A helical minibinder against a Venatoribacter cucullus helicase

A phenylalanine on one of the target's helices stands out at this site, a long, mostly hydrophobic surface built from helices and strands. The target is a helicase from Venatoribacter cucullus, or possibly one domain of it. All structures and binding effects here are model predictions, and experiments might show something different.

Target sequence: MKFPLLLWALSLLMKKAARNNPDFRKQLEGKDFAFQLQTADGGIVRQFVVANNSIRSKRKAHSNPAFTISFKNADTGLRILTSKDKNAFMRAIQEKDIAISGDLSLVMWFQSVSKYLKPSKKK

Starting binder: KISITQVIQIVYLLFKYLFYLILSAFADDDDDDGDGKKSSRVKKARDIAEDAWDQLQEALEEIEEEEE

This is the structural model for those sequences.
Amino acid sequence: MKFPLLLWALSLLMKKAARNNPDFRKQLEGKDFAFQLQTADGGIVRQFVVANNSIRSKRKAHSNPAFTISFKNADTGLRILTSKDKNAFMRAIQEKDIAISGDLSLVMWFQSVSKYLKPSKKK
Amino acid sequence: KISITQVIQIVYLLFKYLFYLILSAFADDDDDDGDGKKSSRVKKARDIAEDAWDQLQEALEEIEEEEE
């Protein structure tokens, strides 16, 4: 699975949760911000806009994201995410494989809503 | 009150969880002809996702303990 596919699939999970999960929709209430996931080499970018109790996403840089999460490049991002070594995040820190800028409280909000993003099984 | 290193750890674990969660859902791309057994690949991906989720919860609990 390639890194852009991961970002696209995340956008689908968020949009699906916004349509189908009242608990997730409750977490969107009052939110009006954008965030961006990207690679530092500029090869991959995706914006996510949280507004109007919904999620929008585009493969385009946002002019004013509230936070940005940057992986060094696509191959590095996939490597650190697929590593079985529990020290992989320590190496990622040392090599600057992940960088975060902006509003860290909203980053933690993004983490907190991840439990609502579970793909539903086909029935 | 939360350090940038802790936030990076949380983000790493979150994306690892999401990666394997999505990977397990991509079982539809495997072209199992409908008769195929649930492959160990799907079970392994779900197990890895669950482990990453557990590690994420441990990291979050660690942050709470440091703040208390």
């Amino acid at each position: 699975m390639k890194f852009p596919l991961l970002l696209w699939a995340l956008s689908l999970l968020m949009k699906k949760a916004a349509r189908n999960n009242p608990d997730f929709r409750k977490q969107l209430e009052g939110k009006d911000f954008a965030f961006q996931l990207q690679t530092a080499d500029g090869g991959i970018v995706r914006q996510f806009v949280v507004a109007n109790n919904s999620i929008r996403s585009k493969r385009k840089a946002h002019s004013n994201p509230a936070f940005t999460i940057s992986f060094k490049n696509a191959d590095t991002g996939l490597r650190i995410l697929t590593s079985k070594d529990k020290n992989a995040f320590m190496r990622a820190i040392q090599e600057k494989d992940i960088a975060i800028s902006g509003d860290l409280s909203l980053v933690m909000w993004f983490q907190s809503v991840s439990k609502y993003l579970k793909p539903s099984k086909k029935k | 009150k939360i350090s940038i290193t802790q936030v990076i750890q949380i983000v790493y674990l979150l994306f690892k969880y999401l990666f394997y969660l999505i990977l397990s859902a991509f079982a539809d791309d495997d072209d199992d002809d409908g008769d195929g057994k649930k492959s160990s690949r799907v079970k392994k991906a779900r197990d890895i996702a669950e482990d990453a989720w557990d590690q994420l919860q441990e990291a979050l609990e660690e942050i709470e303990e440091e703040e208390e």

The binder's first helix runs along the site, from target Leu104 and Met108, past that phenylalanine, Phe89, to the target's N-terminal helix. Its second helix touches target Gln111 and Lys115. Each mutant is made from, and compared with, the template, meaning the best design so far. Changes always refer to the binder.

The first mutant is I8M/Q9K. Binder Ile8 sits against target Ile93, Ile98 and Ile100, and Gln9 against target Phe89. Predicted affinity is about the same, so the template stays. Both new side chains keep those partners, and Met8 also reaches target Phe89, to no evident benefit.

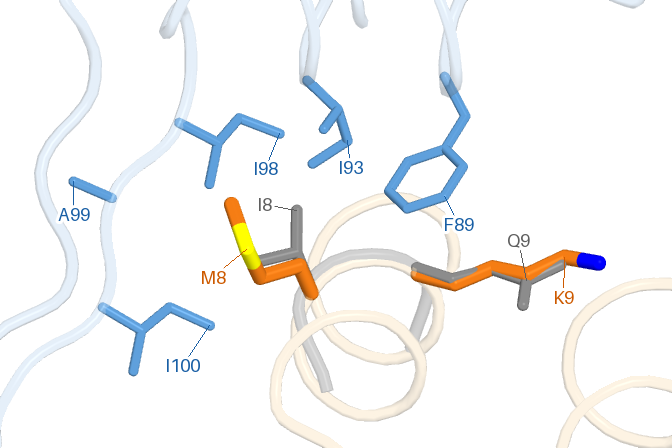
I8M/Q9K near target Phe89, Ile93, Ile98 and Ile100, with old side chains gray, new ones orange and target residues blue. Here and below, any dashes link polar atoms that lie close in one sampled model; a bond that most other predictions lack is treated as absent in the text.

In T5D/F15L/I22F/F26E, Thr5 grazes target Phe89, Phe15 meets target Leu37, Phe71, Leu81 and Phe110, and Ile22 and Phe26 cover the target's N-terminal region. The mutant badly underperforms in silico. Leu15 keeps only target Phe71 and Leu81, Phe22 shifts toward target Trp8 and Leu12, and Glu26 has no lasting partner. Placing acids beside hydrophobic surface may contribute.

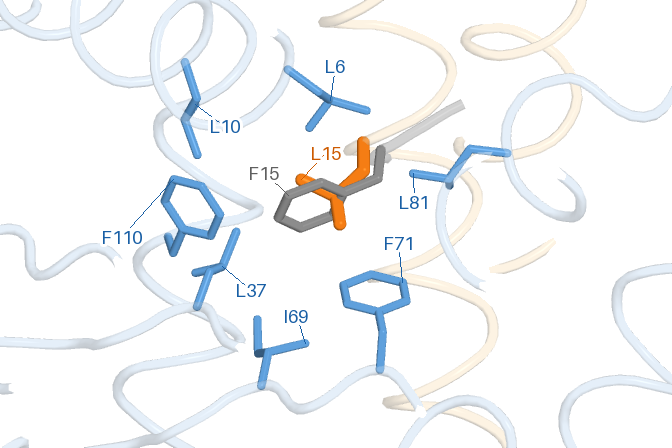
F15L among target Leu37, Phe71, Leu81 and Phe110.

L14I/F15M/L56W alters Phe15 again, along with Leu14, which touches target Phe110, Gln111 and Ser114, and Leu56, beside target Gln111. Predicted affinity is far lower. The binder cannot be placed reliably, so contacts do not reveal which change is responsible.

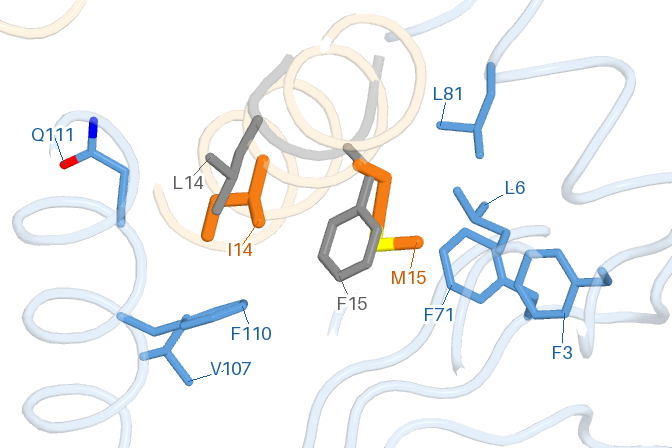
F15M and L14I near target Phe71, Leu81, Phe110 and Gln111.

Y20Q/I22V/R46M replaces Tyr20 on target Thr82, Ile22 on target Met1, Ala9 and Leu13, and Arg46 near the like charge of target Lys121. The set is expected to hurt. Gln20 hydrogen-bonds to the backbone of target Leu81 and the charge repulsion is gone, but Val22 reaches only target Ala9. Lost packing may outweigh those gains.

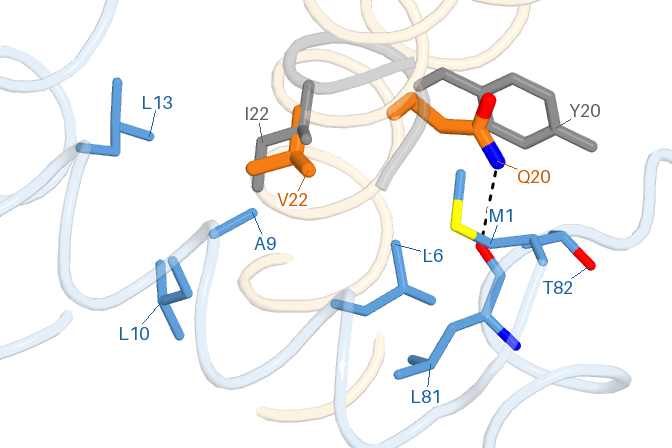
I22V and Y20Q near target Ala9, Leu13, Leu81 and Thr82.

Next is Q9R/K16R/F19Y/A25E. Gln9 touches target Phe89, Lys16 bonds to the backbone of target Ser83, Phe19 lies against target Met1, Leu6, Leu78 and Thr82, and Ala25 has no regular partner. Predicted affinity is higher, and this becomes the template. Arg9 and Tyr19 retain the old contacts, Arg16 adds a hydrogen bond to the backbone of target Leu81, and Glu25 reaches target Pro119. Arginine's multiple donors plausibly suit backbone carbonyls, though its effect is not isolated.

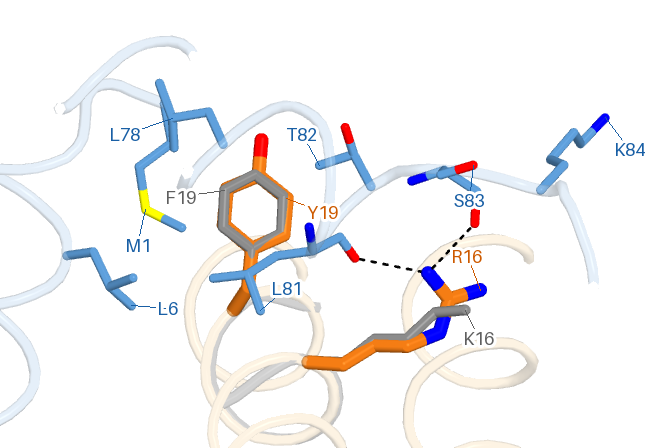
F19Y and K16R near target Leu6, Leu78, Leu81 and Ser83.

Y19E/L23F/F26I changes the new Tyr19, plus Leu23, which brushes target Met1, and Phe26, on target Leu5, Trp8 and Ala9. It is predicted to be very harmful. No dependable complex emerges, perhaps because a carboxylate is costly in the largely nonpolar spot the tyrosine fills.

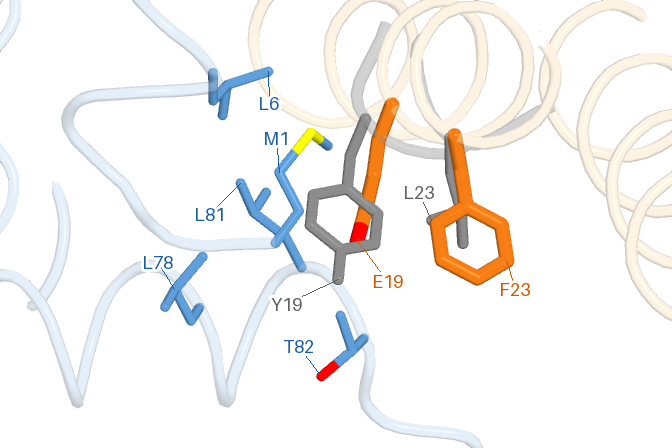
Y19E and L23F, laid onto the template's pose, near target Met1, Leu6 and Leu78.

I4H/Y12P/F15M replaces Ile4 on target Leu104, Phe15 in its hydrophobic pocket, and Tyr12, which bonds to the backbone of target Ile80 and touches target Leu81, Phe89 and Ile98. This mutant outperforms the template in silico and replaces it. His4 gains a backbone hydrogen bond to target Ile100, and binder Arg16 picks up the one to Ile80. Pro12 keeps only target Phe89 and Ile98, and Met15 only target Phe71 and Leu81. Proline usually strains a helix, so the result is surprising; the new bonds may compensate, but no single change can be credited.

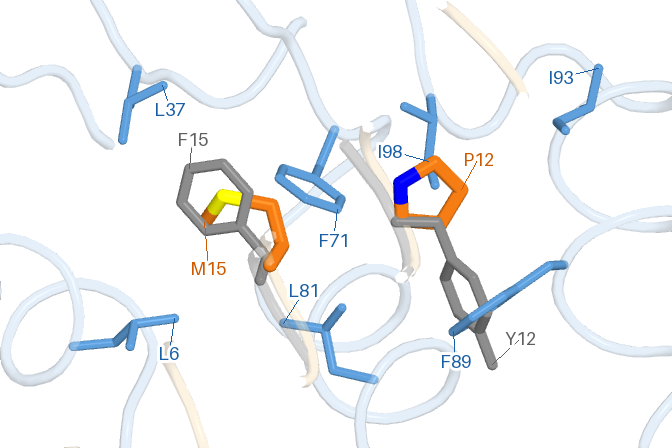
F15M and Y12P near target Phe71, Leu81, Phe89 and Ile98.

S3I/H4V alters Ser3, which skims target Leu104, and the newly bonded His4. The pair is inferior by the score. Both replacements make only glancing contact with target Leu104, and the bond to target Ile100 disappears, suggesting that histidine offers more here than a small hydrophobic group.

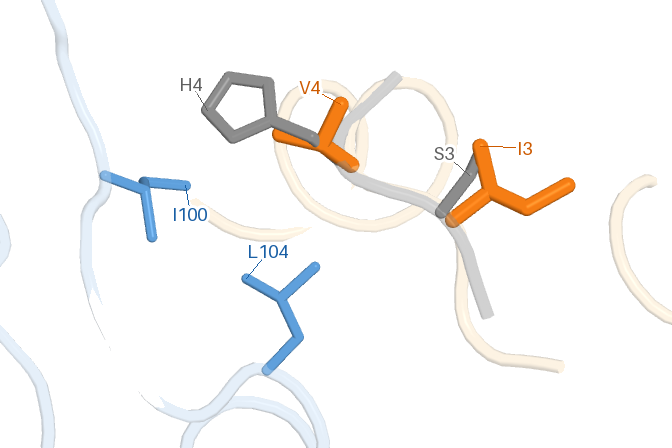
H4V and S3I beside target Ile100 and Leu104.

In I2Y/Y19S/D30Y, Ile2 rests on target Met108, Tyr19 spans target Met1, Leu6, Leu78 and Thr82, and the loop residue Asp30 has no stable contact. Predicted affinity is lower. Tyr2 keeps its partner and Tyr30 finds none, while Ser19 touches only target Leu6 and Leu81. Losing the ring at 19 is the likeliest cost.

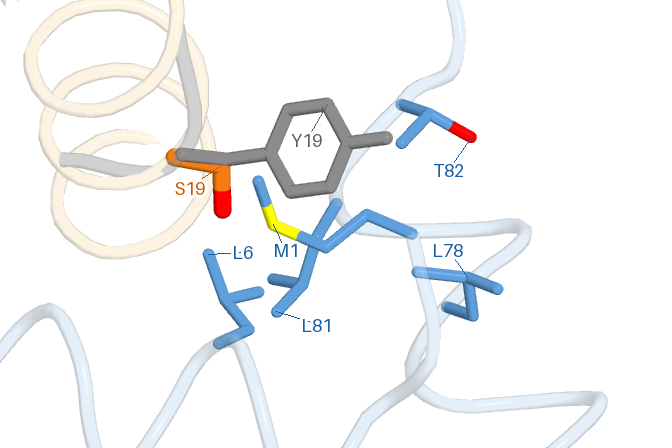
Y19S near target Met1, Leu6, Leu78 and Thr82.

L14K/D29L changes Leu14, against target Phe110 and Gln111, and Asp29, which lacks a consistent partner. It is expected to hurt greatly. The model finds no convincing placement, possibly because lysine brings a charge into close hydrophobic packing.

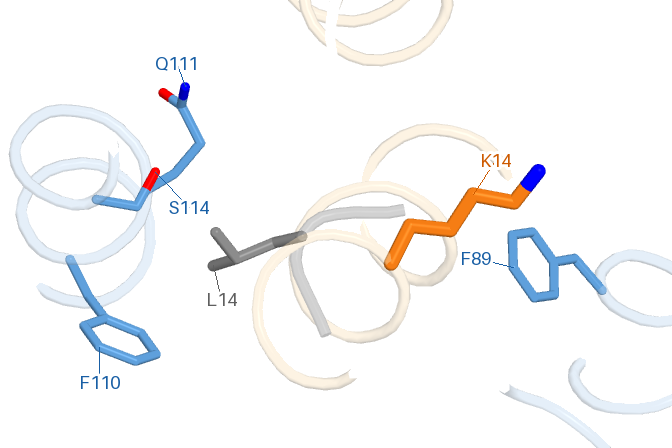
L14K, laid onto the template's pose, near target Phe110 and Gln111.

L13V/R16K/Y17L/L56F involves Arg16, bonded to the backbone of target Ile80, Leu81 and Ser83, while the other three touch target Phe89, Ser114 and Gln111, respectively. The mutant is far inferior by the score. Its position is uncertain, but lysine probably cannot reproduce arginine's spread of hydrogen bonds.

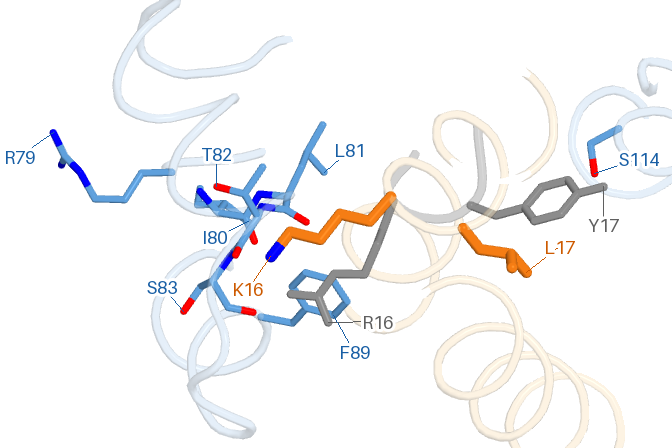
R16K and Y17L, laid onto the template's pose, near target Ile80, Leu81, Ser83 and Ser114.

I10L/Y19E/L21T alters Ile10 on target Met108 and Gln111, Tyr19 by target Leu6 and Leu78, and Leu21 on target Lys118. Predicted affinity is much lower, with no trustworthy complex. Glutamate at 19 is again a suspect, though again it comes with other changes.

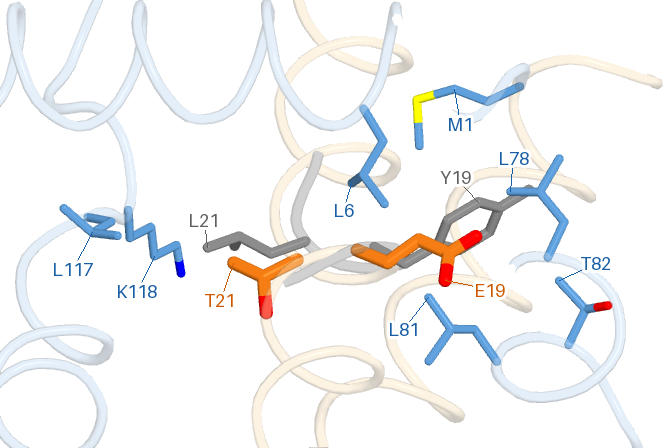
Y19E and L21T, laid onto the template's pose, near target Leu6, Leu78 and Lys118.

Y17D/D29S swaps Tyr17, which lies on target Ser114, and the unpartnered Asp29. The pair is predicted to be strongly harmful, and the binding mode is unresolved. Aspartate is short, charged and a poor helix former, any of which could matter at 17.

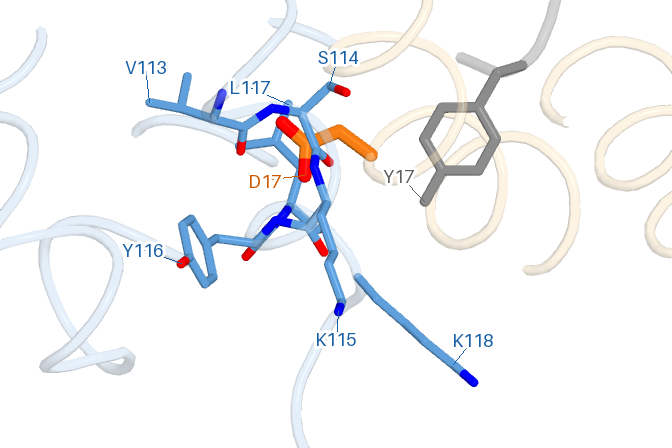
Y17D, laid onto the template's pose, near target Ser114 and Lys118.

In M15L/I22M/F26I/L56Y, Met15 touches target Phe71 and Leu81, Ile22 and Phe26 meet the target helix around Ala9, and Leu56 touches target Gln111. The mutant underperforms by a wide margin in silico. The replacements are all fairly hydrophobic, and without a reliable structure the loss is unexplained.

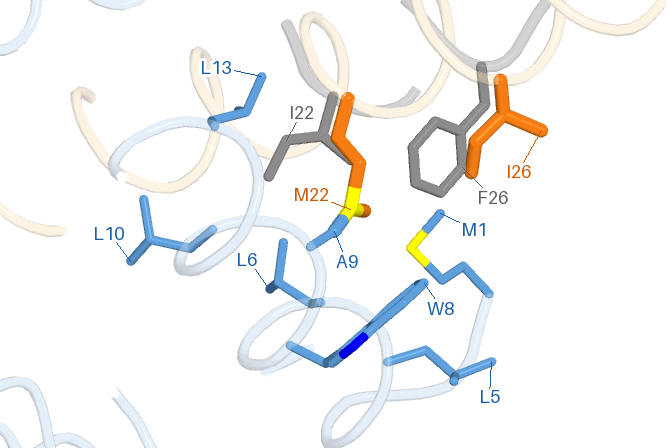
I22M and F26I near target Trp8, Ala9, Leu10 and Leu13.

E25I/L60F replaces Glu25, on target Pro119, and Leu60, on target Gln111. Predicted affinity is far lower. The binder has no well-defined placement, leaving no contacts to account for the drop.

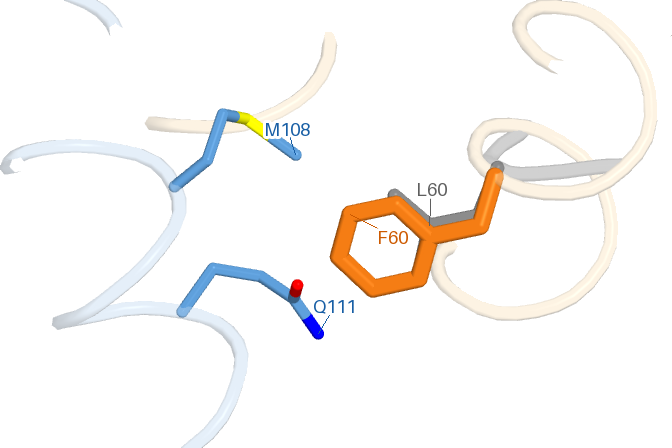
L60F, laid onto the template's pose, near target Met108 and Gln111.

V7T/R16M changes Val7, nestled among target Leu104, Val107 and Met108, and the backbone-bonding Arg16. This is expected to hurt severely. The modelled complex is unreliable, but methionine's side chain cannot donate arginine's hydrogen bonds, and threonine may be too polar for its patch.

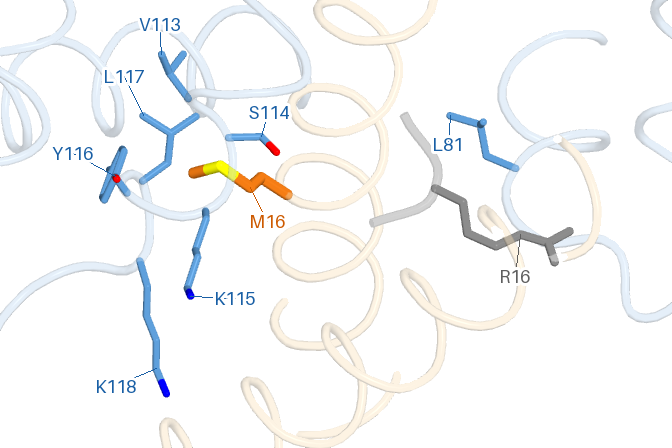
R16M, laid onto the template's pose, with target Leu81, Ser114 and Leu117.

Y19I/F26V/D29N/L56P alters Tyr19 by target Leu6 and Leu78, Phe26 on target Trp8 and Ala9, the free Asp29, and Leu56 on target Gln111. By the score it is greatly inferior, and no clear arrangement is found. Removing two rings and putting proline in the second helix could each contribute.

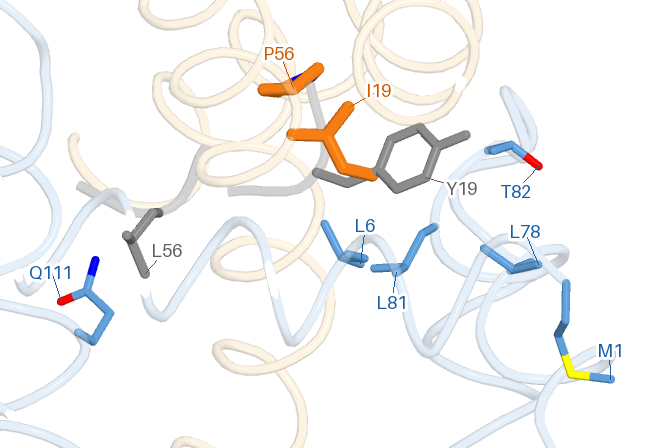
Y19I and L56P with target Leu6, Leu78, Thr82 and Gln111.

In R9L/P12W/L14T/Y19L, Arg9 grazes target Ile93, Pro12 touches target Phe89 and Ile98, Leu14 meets target Phe110 and Gln111, and Tyr19 occupies its usual spot. Predicted affinity is much lower. Leu9 reaches target Phe89 and Trp12 bonds to the backbone of target Ile80, but Thr14 hardly meets its neighbors and Leu19 touches only target Leu6 and Leu81. Thinner packing at 14 and 19 probably outweighs the additions.

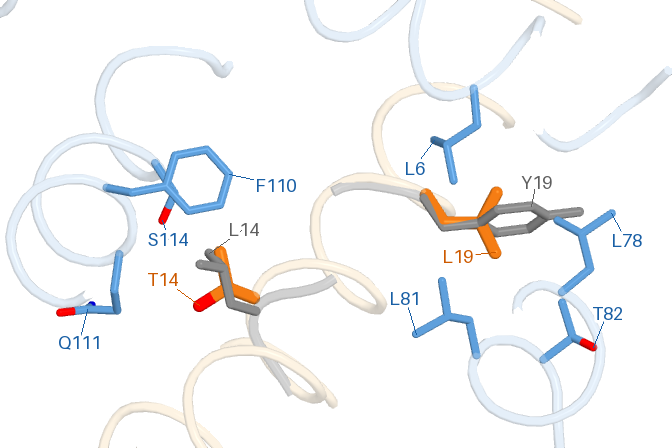
Y19L and L14T near target Leu6, Leu81, Phe110 and Gln111.

I8L/W53Y changes Ile8, against target Ile93, Ile98 and Ile100, and Trp53, against target Lys115. The pair is predicted to be helpful and is kept. Both new residues retain the same partners, while binder Leu21 gains target Leu13. A subtly better fit is possible, but the contacts do not clearly explain the gain.

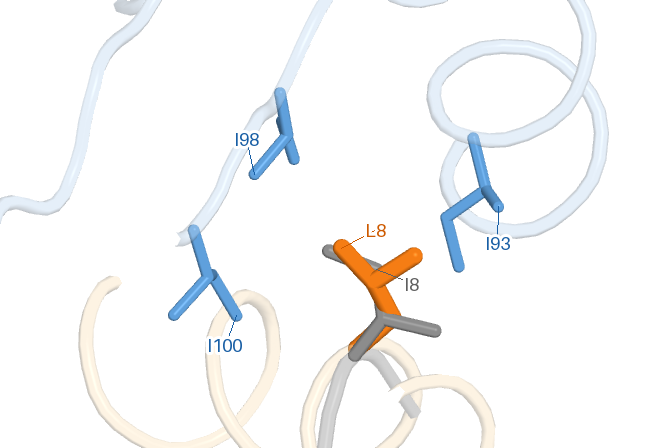
I8L beside target Ile93, Ile98 and Ile100.

The best design overall carries I4H/I8L/Q9R/Y12P/F15M/K16R/F19Y/A25E/W53Y. Its predicted affinity is far higher than the starting binder's, and its interface is modelled with confidence.

Final binder: KISHTQVLRIVPLLMRYLYYLILSEFADDDDDDGDGKKSSRVKKARDIAEDAYDQLQEALEEIEEEEE

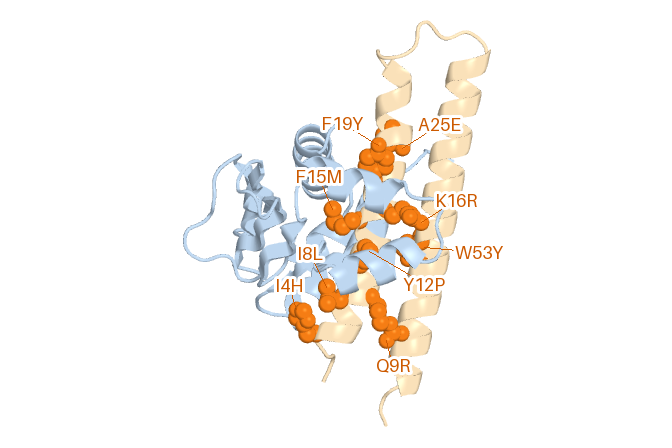
The final complex, with the target pale blue, the binder pale orange and side chains that differ from the start as orange spheres.

The predictions favor a long helix with a hydrophobic face and well-placed hydrogen bonds to the target's backbone. Aliphatic side chains at binder positions 7, 8 and 11 cover the target surface around Ile93, Ile100 and Leu104. Leucine at 14 meets target Phe110, methionine at 15 suffices against target Phe71, and isoleucine at 22 and phenylalanine at 26 cover the target's N-terminal helix. An aromatic ring is favored at 19, bridging target Leu6 and Leu78, and tyrosine at 17. Histidine at 4 bonds to target Ile100, and arginine at 16 to target Ile80, Leu81 and Ser83.

The predictions disfavor charge at binder positions 14, 17, 19 and 26, smaller side chains at 14, 19 and 22, loss of the hydrogen bonds at 4 and 16, and aromatic replacements for the leucines at 56 and 60. Since every mutant combines changes, these preferences for single positions remain inferences.